Engineer: The target is a bacterial flavodoxin-like domain-containing protein.

Target sequence: MQILIVYDSFFGNTEQIARQIGEALDKTHKVETVRAGDATAEMTTAAELLIVGSPTRGFRPSEDTARFLDLFGRGSLDGKKVAAFDTRIPVETIQSGLLRFIVNKGGYAAPAIAKKLERSGARLIAPPEGFFVNGTEGPLKEGELERAAAWARSLISG

Starting binder: SKEEEKMKKGIKAFIKYLDIIFELDAESEDPDDIPVIIEEAEYKLSPEDQEALDFYLEKEGLFQV

Predicted starting complex, target first:
């Protein structure tokens, strides 16, 4: 299977997750991992599975991730298998109850990525997934790289 | 101080943001649209209010990198 992983990252946290996903799959599949700013529609056409990941920035994906997703019009990803992930802070670290309300309603990058991909005709093969960082610059919460590898393998076996 | 004034503008922008989210959500019959509504609501703010909102959200620790 040809797998394309498109990600953005500013402090390395989302990149670590993206690379771990790729390593979990590249022994048995052809995997290419590329930053959102370098990803093209042509690369997406060649892939049988597209995985898109972004840090959560103010309830939404990064700008480069959003720009990548804007390459696809309605129906342009018809039938393509997709998955989405993000990096996010634990909701309990947010002191404002109103901000926590928005986050709990789905104010994360991965749900927005998934919805945009589905609107382009793609088939979402798993619920959007989130990986936790301990602070705004990281590091990743203990165990998240192992969880990312397990998540990646589950995408293929299901 | 300048930071206190930026925070006041940020809180005002956040309140506008919530009003827009509520309005868009009230017209939507698809609960799966919430993540898109959250993103759309920000872009309905003026550029000045978007900047103020970003400042507020960053100070609240919501800009992951």
């Amino acid at each position: 299977m040809q797998i394309l992983i498109v990600y953005d990252s500013f402090f390395g946290n989302t990149e670590q997750i993206a690379r771990q996903i790729g390593e979990a799959l590249d022994k048995t599949h052809k995997v290419e991992t590329v930053r959102a700013g370098d990803a093209t529609a042509e690369m997406t056409t060649a892939a049988e599975l597209l995985i898109v990941g972004s840090p959560t920035r103010g309830f939404r994906p990064s700008e480069d991730t959003a720009r990548f997703l804007d390459l696809f019009g309605r129906g342009s990803l018809d039938g393509k298998k997709v998955a989405a992930f993000d990096t996010r802070i634990p909701v309990e670290t947010i002191q404002s109850g109103l901000l926590r309300f928005i986050v709990n309603k789905g104010g994360y990058a991965a749900p927005a990525i998934a919805k945009k991909l589905e609107r382009s005709g793609a088939r979402l093969i798993a619920p959007p997934e989130g990986f936790f960082v301990n602070g705004t610059e990281g590091p990743l919460k203990e165990g998240e790289l192992e969880r990312a590898a397990a998540w990646a393998r589950s995408l293929i076996s299901g | 101080s300048k930071e206190e004034e930026k925070m006041k503008k940020g809180i005002k922008a956040f309140i506008k943001y919530l009003d827009i989210i509520f309005e868009l959500d009230a017209e939507s019959e698809d609960p799966d649209d919430i993540p898109v509504i959250i993103e759309e609501a920000e872009y309905k703010l003026s550029p000045e209010d978007q900047e103020a909102l970003d400042f507020y959200l960053e100070k609240e620790g919501l800009f992951q990198v």

Analyst: All structures and binding outcomes here are computed predictions, not measurements.

Engineer: What happens with leucine in place of the binder's Phe14, in helix 1, and asparagine in place of Val65, at the tip of its tail?

Analyst: Predicted binding is stronger. Leu14 keeps the phenylalanine's contacts with target Leu98 and Leu99. Asn65 retains valine's contacts and adds hydrogen bonds to target Arg57 and the backbone of Phe10 and Phe11. That may anchor the tail, though neither substitution is tested alone. Both carry forward into the parent, the best design so far, against which each variant is judged.

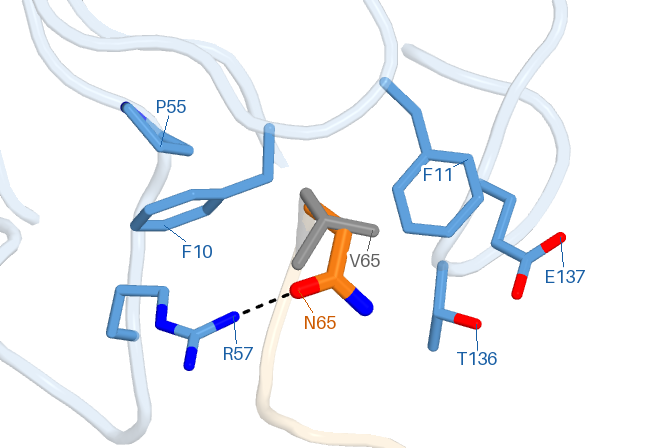
Asparagine in place of Val65 near target Phe10, Phe11 and Arg57, with the old side chain gray, the new one orange and target residues blue. Here and below, any dashes link polar atoms that lie close in one sampled model; a bond that most other predictions lack is treated as absent in the text.

Engineer: And glutamate in place of Asp30, in the loop after helix 1, with lysine in place of the tail's Gln64?

Analyst: This variant is expected to be a far weaker binder, and no reliable complex emerges. Asp30 only grazes target Lys115, whereas Gln64 nestles against target Thr56, Arg88 and Ile89. A positive charge near Arg88 may be unwelcome, but the substitutions cannot be separated.

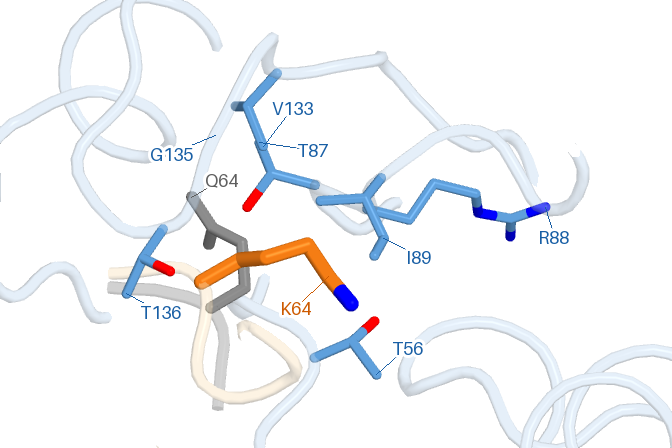
Lysine in place of Gln64, with target Thr56, Arg88 and Ile89.

Engineer: What about serine in place of Leu62, also in the tail?

Analyst: Predicted binding is weaker. Leucine covers target Phe59 and Leu99 and makes a backbone hydrogen bond with Gly58; serine merely brushes target Ile89 and Thr136. Binder Phe63 shifts onto the hydrophobic patch, while Gln64 and Asn65 lose backbone bonds, suggesting that leucine holds the tail in register.

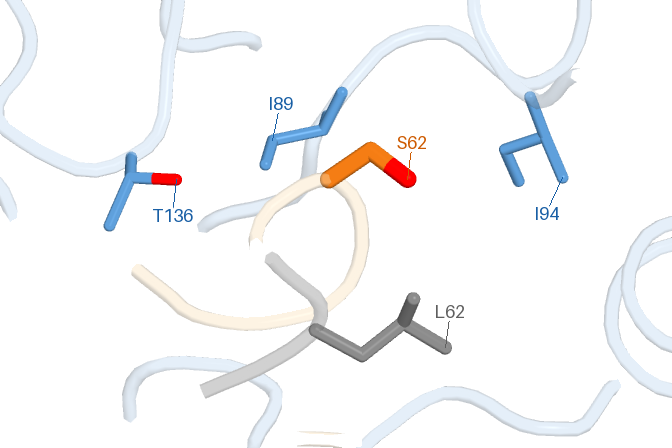
Serine in place of Leu62 near target Ile89 and Thr136, with the old binder laid onto the new pose.

Engineer: Suppose we have methionine in place of Leu14 and leucine in place of Tyr56, in helix 3?

Analyst: A weaker binder is expected. Met14 still touches target Leu98 and Leu99, and Leu56 meets Leu99 as tyrosine does. The contacts do not explain the decline.

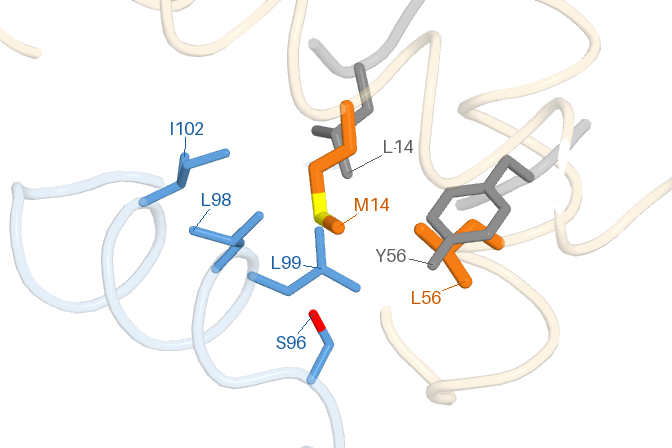
Methionine in place of Leu14 and leucine in place of Tyr56, near target Leu98 and Leu99.

Engineer: How does tyrosine in place of Gln64 fare?

Analyst: Predicted binding is weaker. Tyrosine touches target Thr56 and Thr136 but gives up Arg88, Ile89 and the backbone bond to Thr56. Binder Asn65 also loses its backbone bonds to target Phe10 and Phe11, so the bulky ring probably displaces the tail.

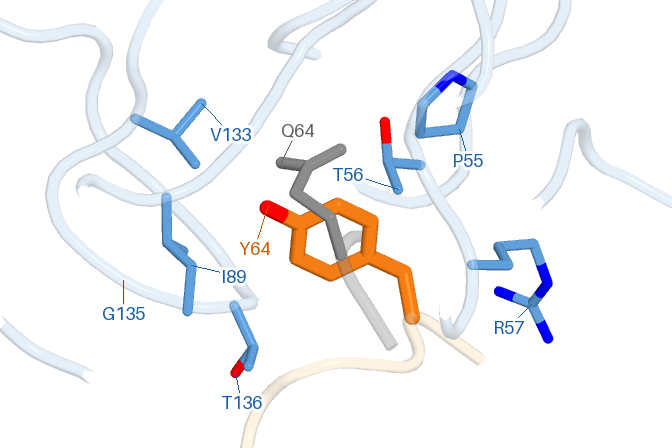
Tyrosine in place of Gln64, near target Thr56, Arg57 and Thr136.

Engineer: What of tyrosine in place of Asp33, in helix 2, with serine in place of Tyr56?

Analyst: That is expected to be a weaker binder. Asp33's salt bridge to target Lys115 disappears, as does Tyr56's contact with target Leu99, and neither replacement finds a steady partner. Either loss could matter.

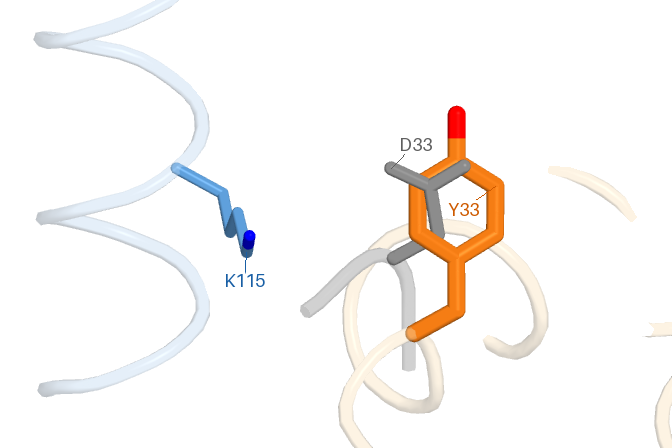
Tyrosine in place of Asp33, with target Lys115.

Engineer: And leucine in place of the tail's Phe63?

Analyst: Predicted binding is weaker. Phenylalanine lies against target Arg57 and Gly58, while leucine reaches only Arg57, and binder Gln64 loses its backbone bond to target Thr56. A flat ring may seat better along this target loop.

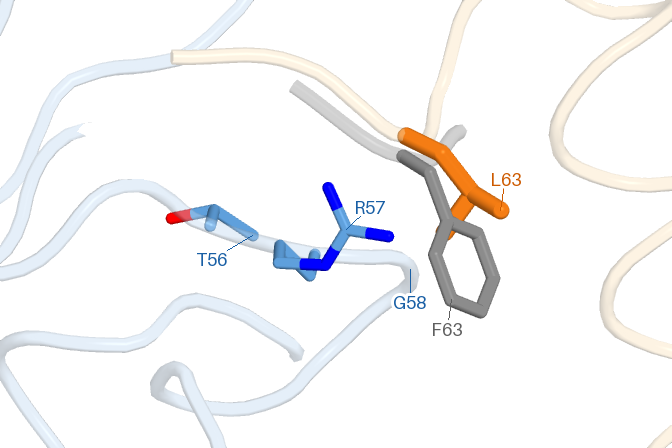
Leucine in place of Phe63, near target Thr56, Arg57 and Gly58.

Engineer: How about aspartate in place of Phe63 together with alanine in place of Gln64?

Analyst: The pair is expected to give a weaker binder. Asp63 stays against target Arg57 and hydrogen-bonds to Gly58 and Thr136, but binder Leu62 loses its backbone bond to Gly58. Ala64 keeps the backbone bond to target Thr56 yet no longer reaches Ile89. The new polar contacts apparently fail to repay the losses.

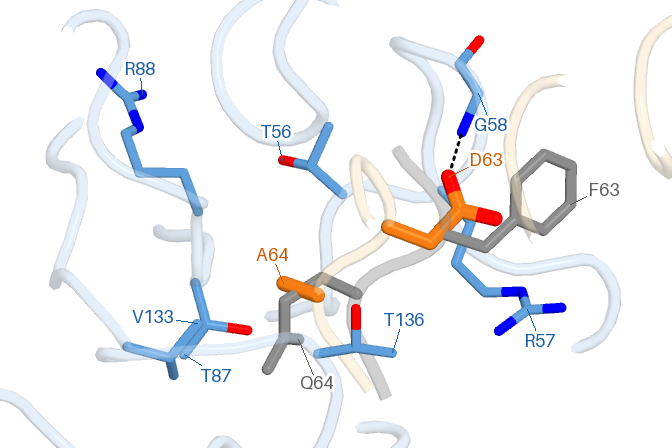
Aspartate in place of Phe63 and alanine in place of Gln64, near target Thr56, Arg57, Gly58 and Arg88.

Engineer: What does glutamate in place of Gln64 do?

Analyst: It makes predicted binding weaker. The backbone bonds to target Thr56 and Arg57 survive, but the side chain leaves Arg88 and Ile89 for Val133. Since glutamate and glutamine are similar in shape, the charge or the loss of a hydrogen-bond donor is the likely cause.

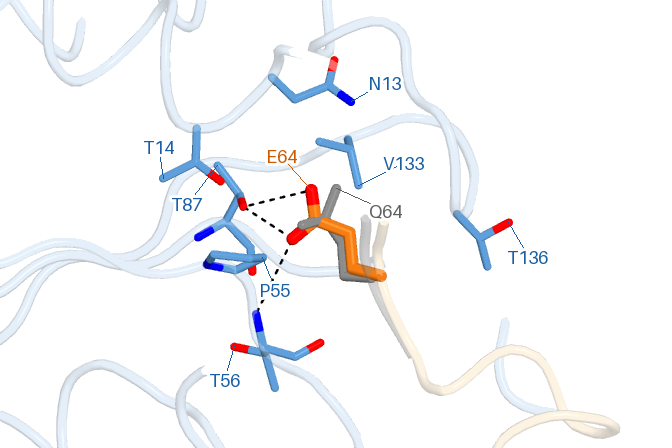
Glutamate in place of Gln64, near target Thr56 and Val133.

Engineer: And lysine in place of Ile34, in helix 2, with valine in place of Gln64?

Analyst: Predicted binding is about the same, so the parent stays. Lys34 touches target Lys105, as isoleucine does. Val64 preserves glutamine's backbone bonds and fits among target Pro55, Thr87, Arg88, Ile89 and Val133. A compact, uncharged residue seems tolerable there, although the substitutions could offset each other.

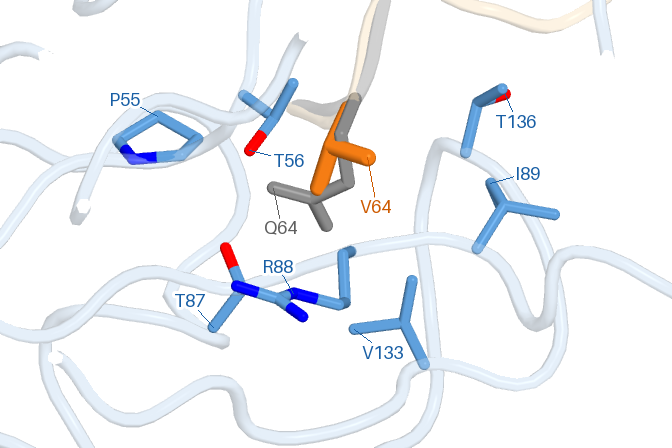
Valine in place of Gln64, near target Pro55, Thr87, Ile89 and Val133.

Engineer: What about serine in place of Asp25, in helix 1, and arginine in place of Glu39, in helix 2?

Analyst: This is expected to be a weaker binder. Ser25 loses aspartate's faint contact with target Lys105. Glu39 has no steady partner in this parent, and Arg39 only skims target Ala66. Such small contact changes explain little, but both substitutions remove negative charge near a basic target surface.

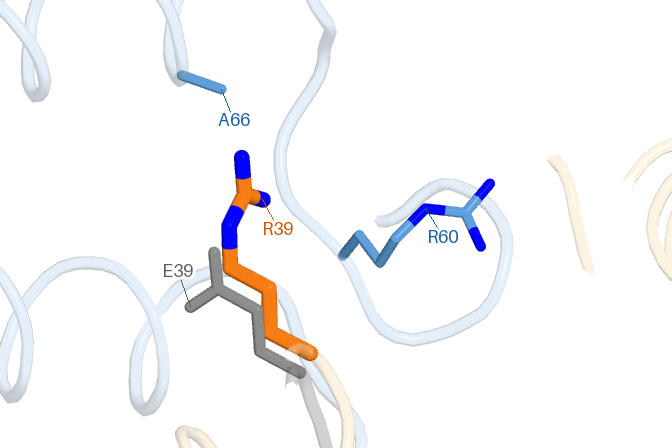
Arginine in place of Glu39, near target Arg60 and Ala66.

Engineer: Take aspartate in place of Glu42, in helix 2, with glutamine in place of Phe63.

Analyst: Predicted binding is much weaker, with no dependable placement of the binder. In the parent, Glu42 forms a salt bridge with target Arg60, and Phe63 rests on target Arg57 and Gly58. Shortening the acid and removing the ring may both loosen the hold on that loop.

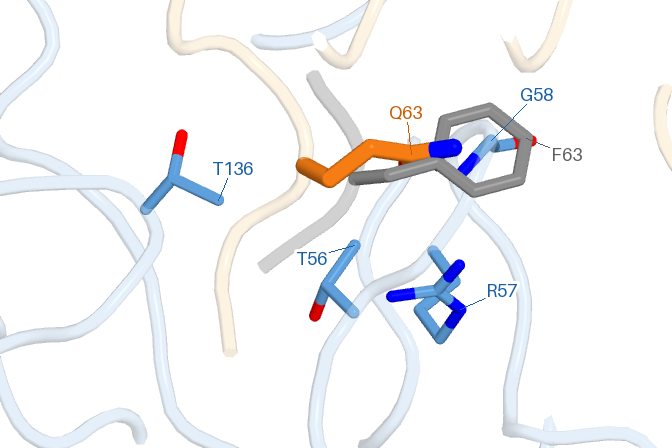
Glutamine in place of Phe63, with target Arg57 and Gly58.

Engineer: What follows from glutamate in place of Val36, in helix 2, and tryptophan in place of Leu62?

Analyst: A far weaker binder is expected, and its position on the target is uncertain. Val36 normally leans on target Lys115 and Arg119. Tryptophan may be too large for leucine's seat by target Phe59 and Leu99, but its effect is not isolated.

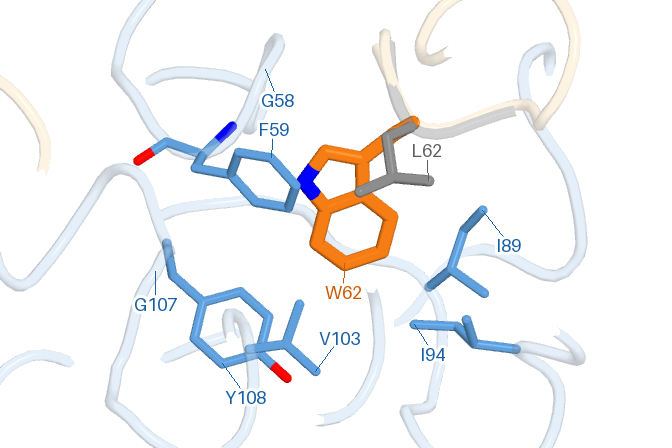
Tryptophan in place of Leu62, with target Gly58, Phe59 and Ile94.

Engineer: And glutamate in place of Leu18, in helix 1, with aspartate in place of Glu60, in helix 3?

Analyst: Predicted binding is far weaker, leaving no trustworthy complex to inspect. The parent's Leu18 sits against target Leu98, Phe101 and Ile102, and its Glu60 touches target Leu99. Burying a charge in that hydrophobic patch is probably costly, though the shorter Asp60 may contribute.

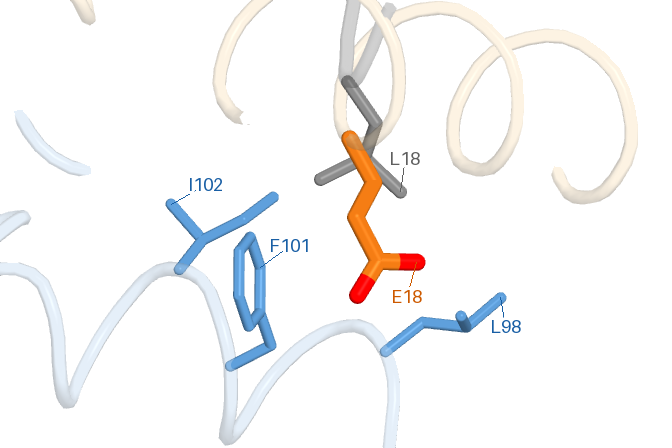
Glutamate in place of Leu18, with target Leu98, Phe101 and Ile102.

Engineer: How about glutamate in place of both Asp25 and Asn65?

Analyst: This variant is expected to be a stronger binder and becomes the parent. The longer Glu25 turns a glancing contact with target Lys105 into a salt bridge. Glu65 gives up asparagine's bond to target Arg57 but hydrogen-bonds to Ser9, Thr14 and the backbone of Phe10, Phe11, Asn13 and Thr14. Such a cradle of hydroxyls and backbone amides should suit a carboxylate, though either substitution could supply the gain.

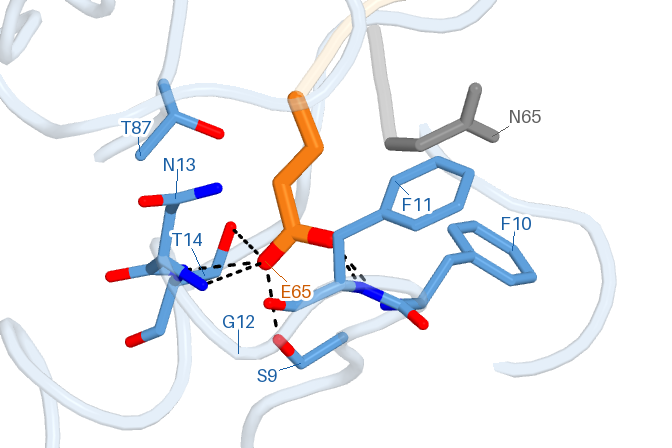
Glutamate in place of Asn65, beside target Ser9 through Thr14.

Engineer: What happens with histidine in place of Glu42?

Analyst: Predicted binding is much stronger, and this becomes the parent. Histidine stays against target Arg60, exchanging the salt bridge for a hydrogen bond. Binder Ile38 gains contact with target Phe59 and Ile102, and binder Asp30 pairs with target Lys115. The ring may let helix 2 settle more snugly.

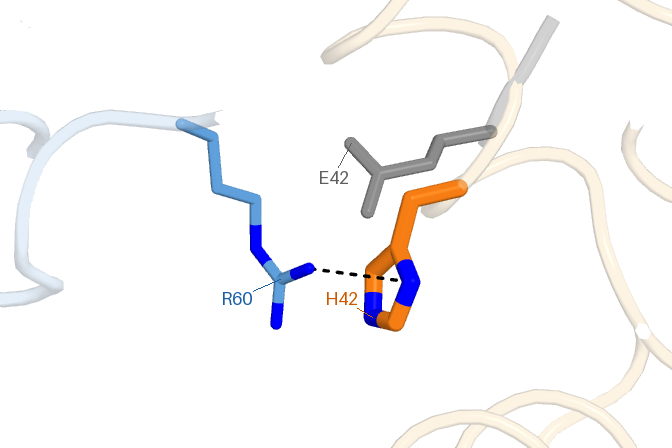
Histidine in place of Glu42, beside target Arg60.

Engineer: And phenylalanine in place of Glu39?

Analyst: Predicted binding is essentially unchanged, so Glu39 stays. In the current parent it touches target Arg60 and forms a salt bridge with Lys116. Phenylalanine spreads over target Arg60, Pro61, Ala66, Ala112 and Lys116, and that broader packing may just balance the lost charge pair.

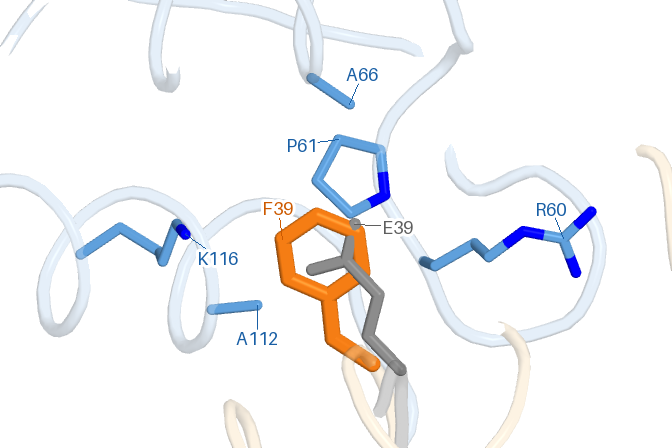
Phenylalanine in place of Glu39, near target Arg60, Pro61, Ala112 and Lys116.

Engineer: What about proline in place of His42, with glutamate in place of Asp54, in helix 3?

Analyst: The result is expected to be a weaker binder. Pro42 still touches target Arg60 but lacks histidine's hydrogen bond, and Glu54 loses aspartate's salt bridge to the same arginine. Proline may also distort the helix; each substitution's share is unknown.

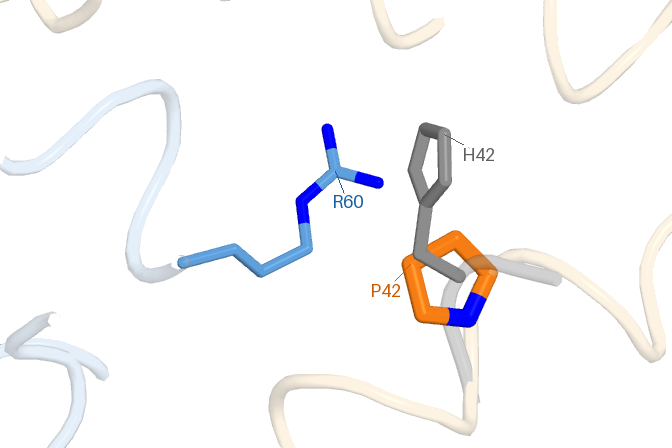
Proline in place of His42, beside target Arg60.

Engineer: How does threonine in place of Ile38, in helix 2, fare?

Analyst: Predicted binding is far weaker. Isoleucine fits among target Phe59, Ile102, Lys105, Gly106 and Gly107, whereas the smaller, polar threonine hardly reaches Phe59 and the glycines. Binder Leu62 also loses target Ile94 and Leu99, suggesting that Ile38 supports the wider hydrophobic interface.

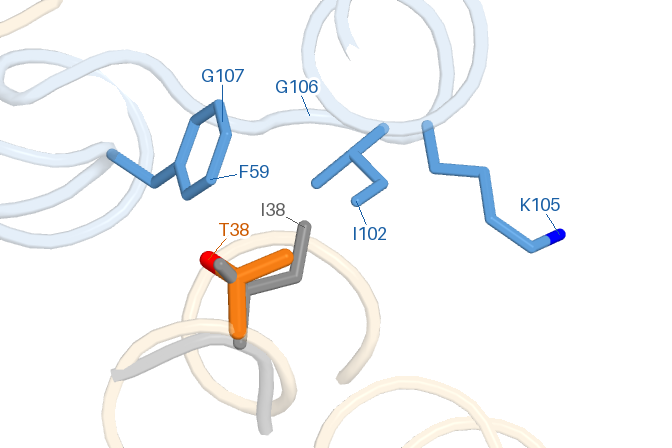
Threonine in place of Ile38, near target Phe59, Ile102, Gly106 and Gly107.

Engineer: Which design comes out best overall?

Analyst: The variant with Leu14, Glu25, His42 and Glu65, which is expected to be a far stronger binder than the start and has a confidently predicted interface.

Final binder: SKEEEKMKKGIKALIKYLDIIFELEAESEDPDDIPVIIEEAHYKLSPEDQEALDFYLEKEGLFQE

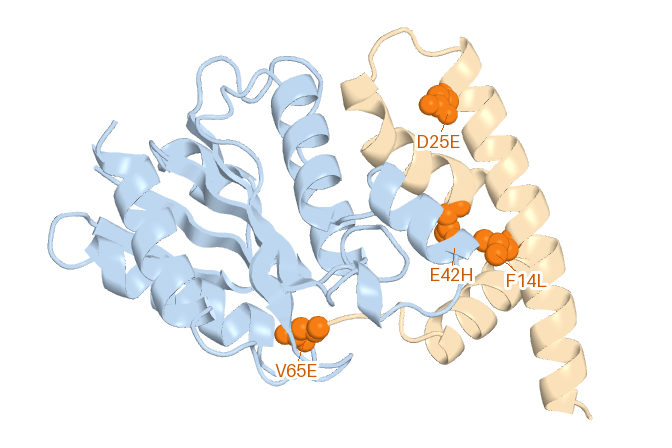
The whole final complex, with the target pale blue, the binder pale orange and side chains that differ from the start as orange spheres.

Engineer: So what does this target want from a binder?

Analyst: The predictions favor hydrophobic cover for target Phe59, Leu98, Leu99 and Ile102. Binder Ile38 and Leu62 have the clearest support, with Leu14, Tyr17, Leu18 and Tyr56 around them. They also favor a tail held by backbone hydrogen bonds, with an aromatic ring at 63, glutamine or perhaps valine at 64, and glutamate at 65 reaching target Ser9 through Thr14.

At target Arg60, the preferred partner is binder His42, accompanied by Asp54. Binder acids at 25, 30, 33 and 39 complement target Lys105, Lys115, Lys116 and Arg119, although phenylalanine serves about as well at 39.

The predictions argue against small polar residues at 38 or 62, leucine at 63, and tyrosine or glutamate at 64. Less certainly, because they come from paired substitutions, they also disfavor glutamate at 18, tryptophan at 62, lysine at 64, aspartate or proline at 42, and a more positive binder surface opposite the target's basic residues.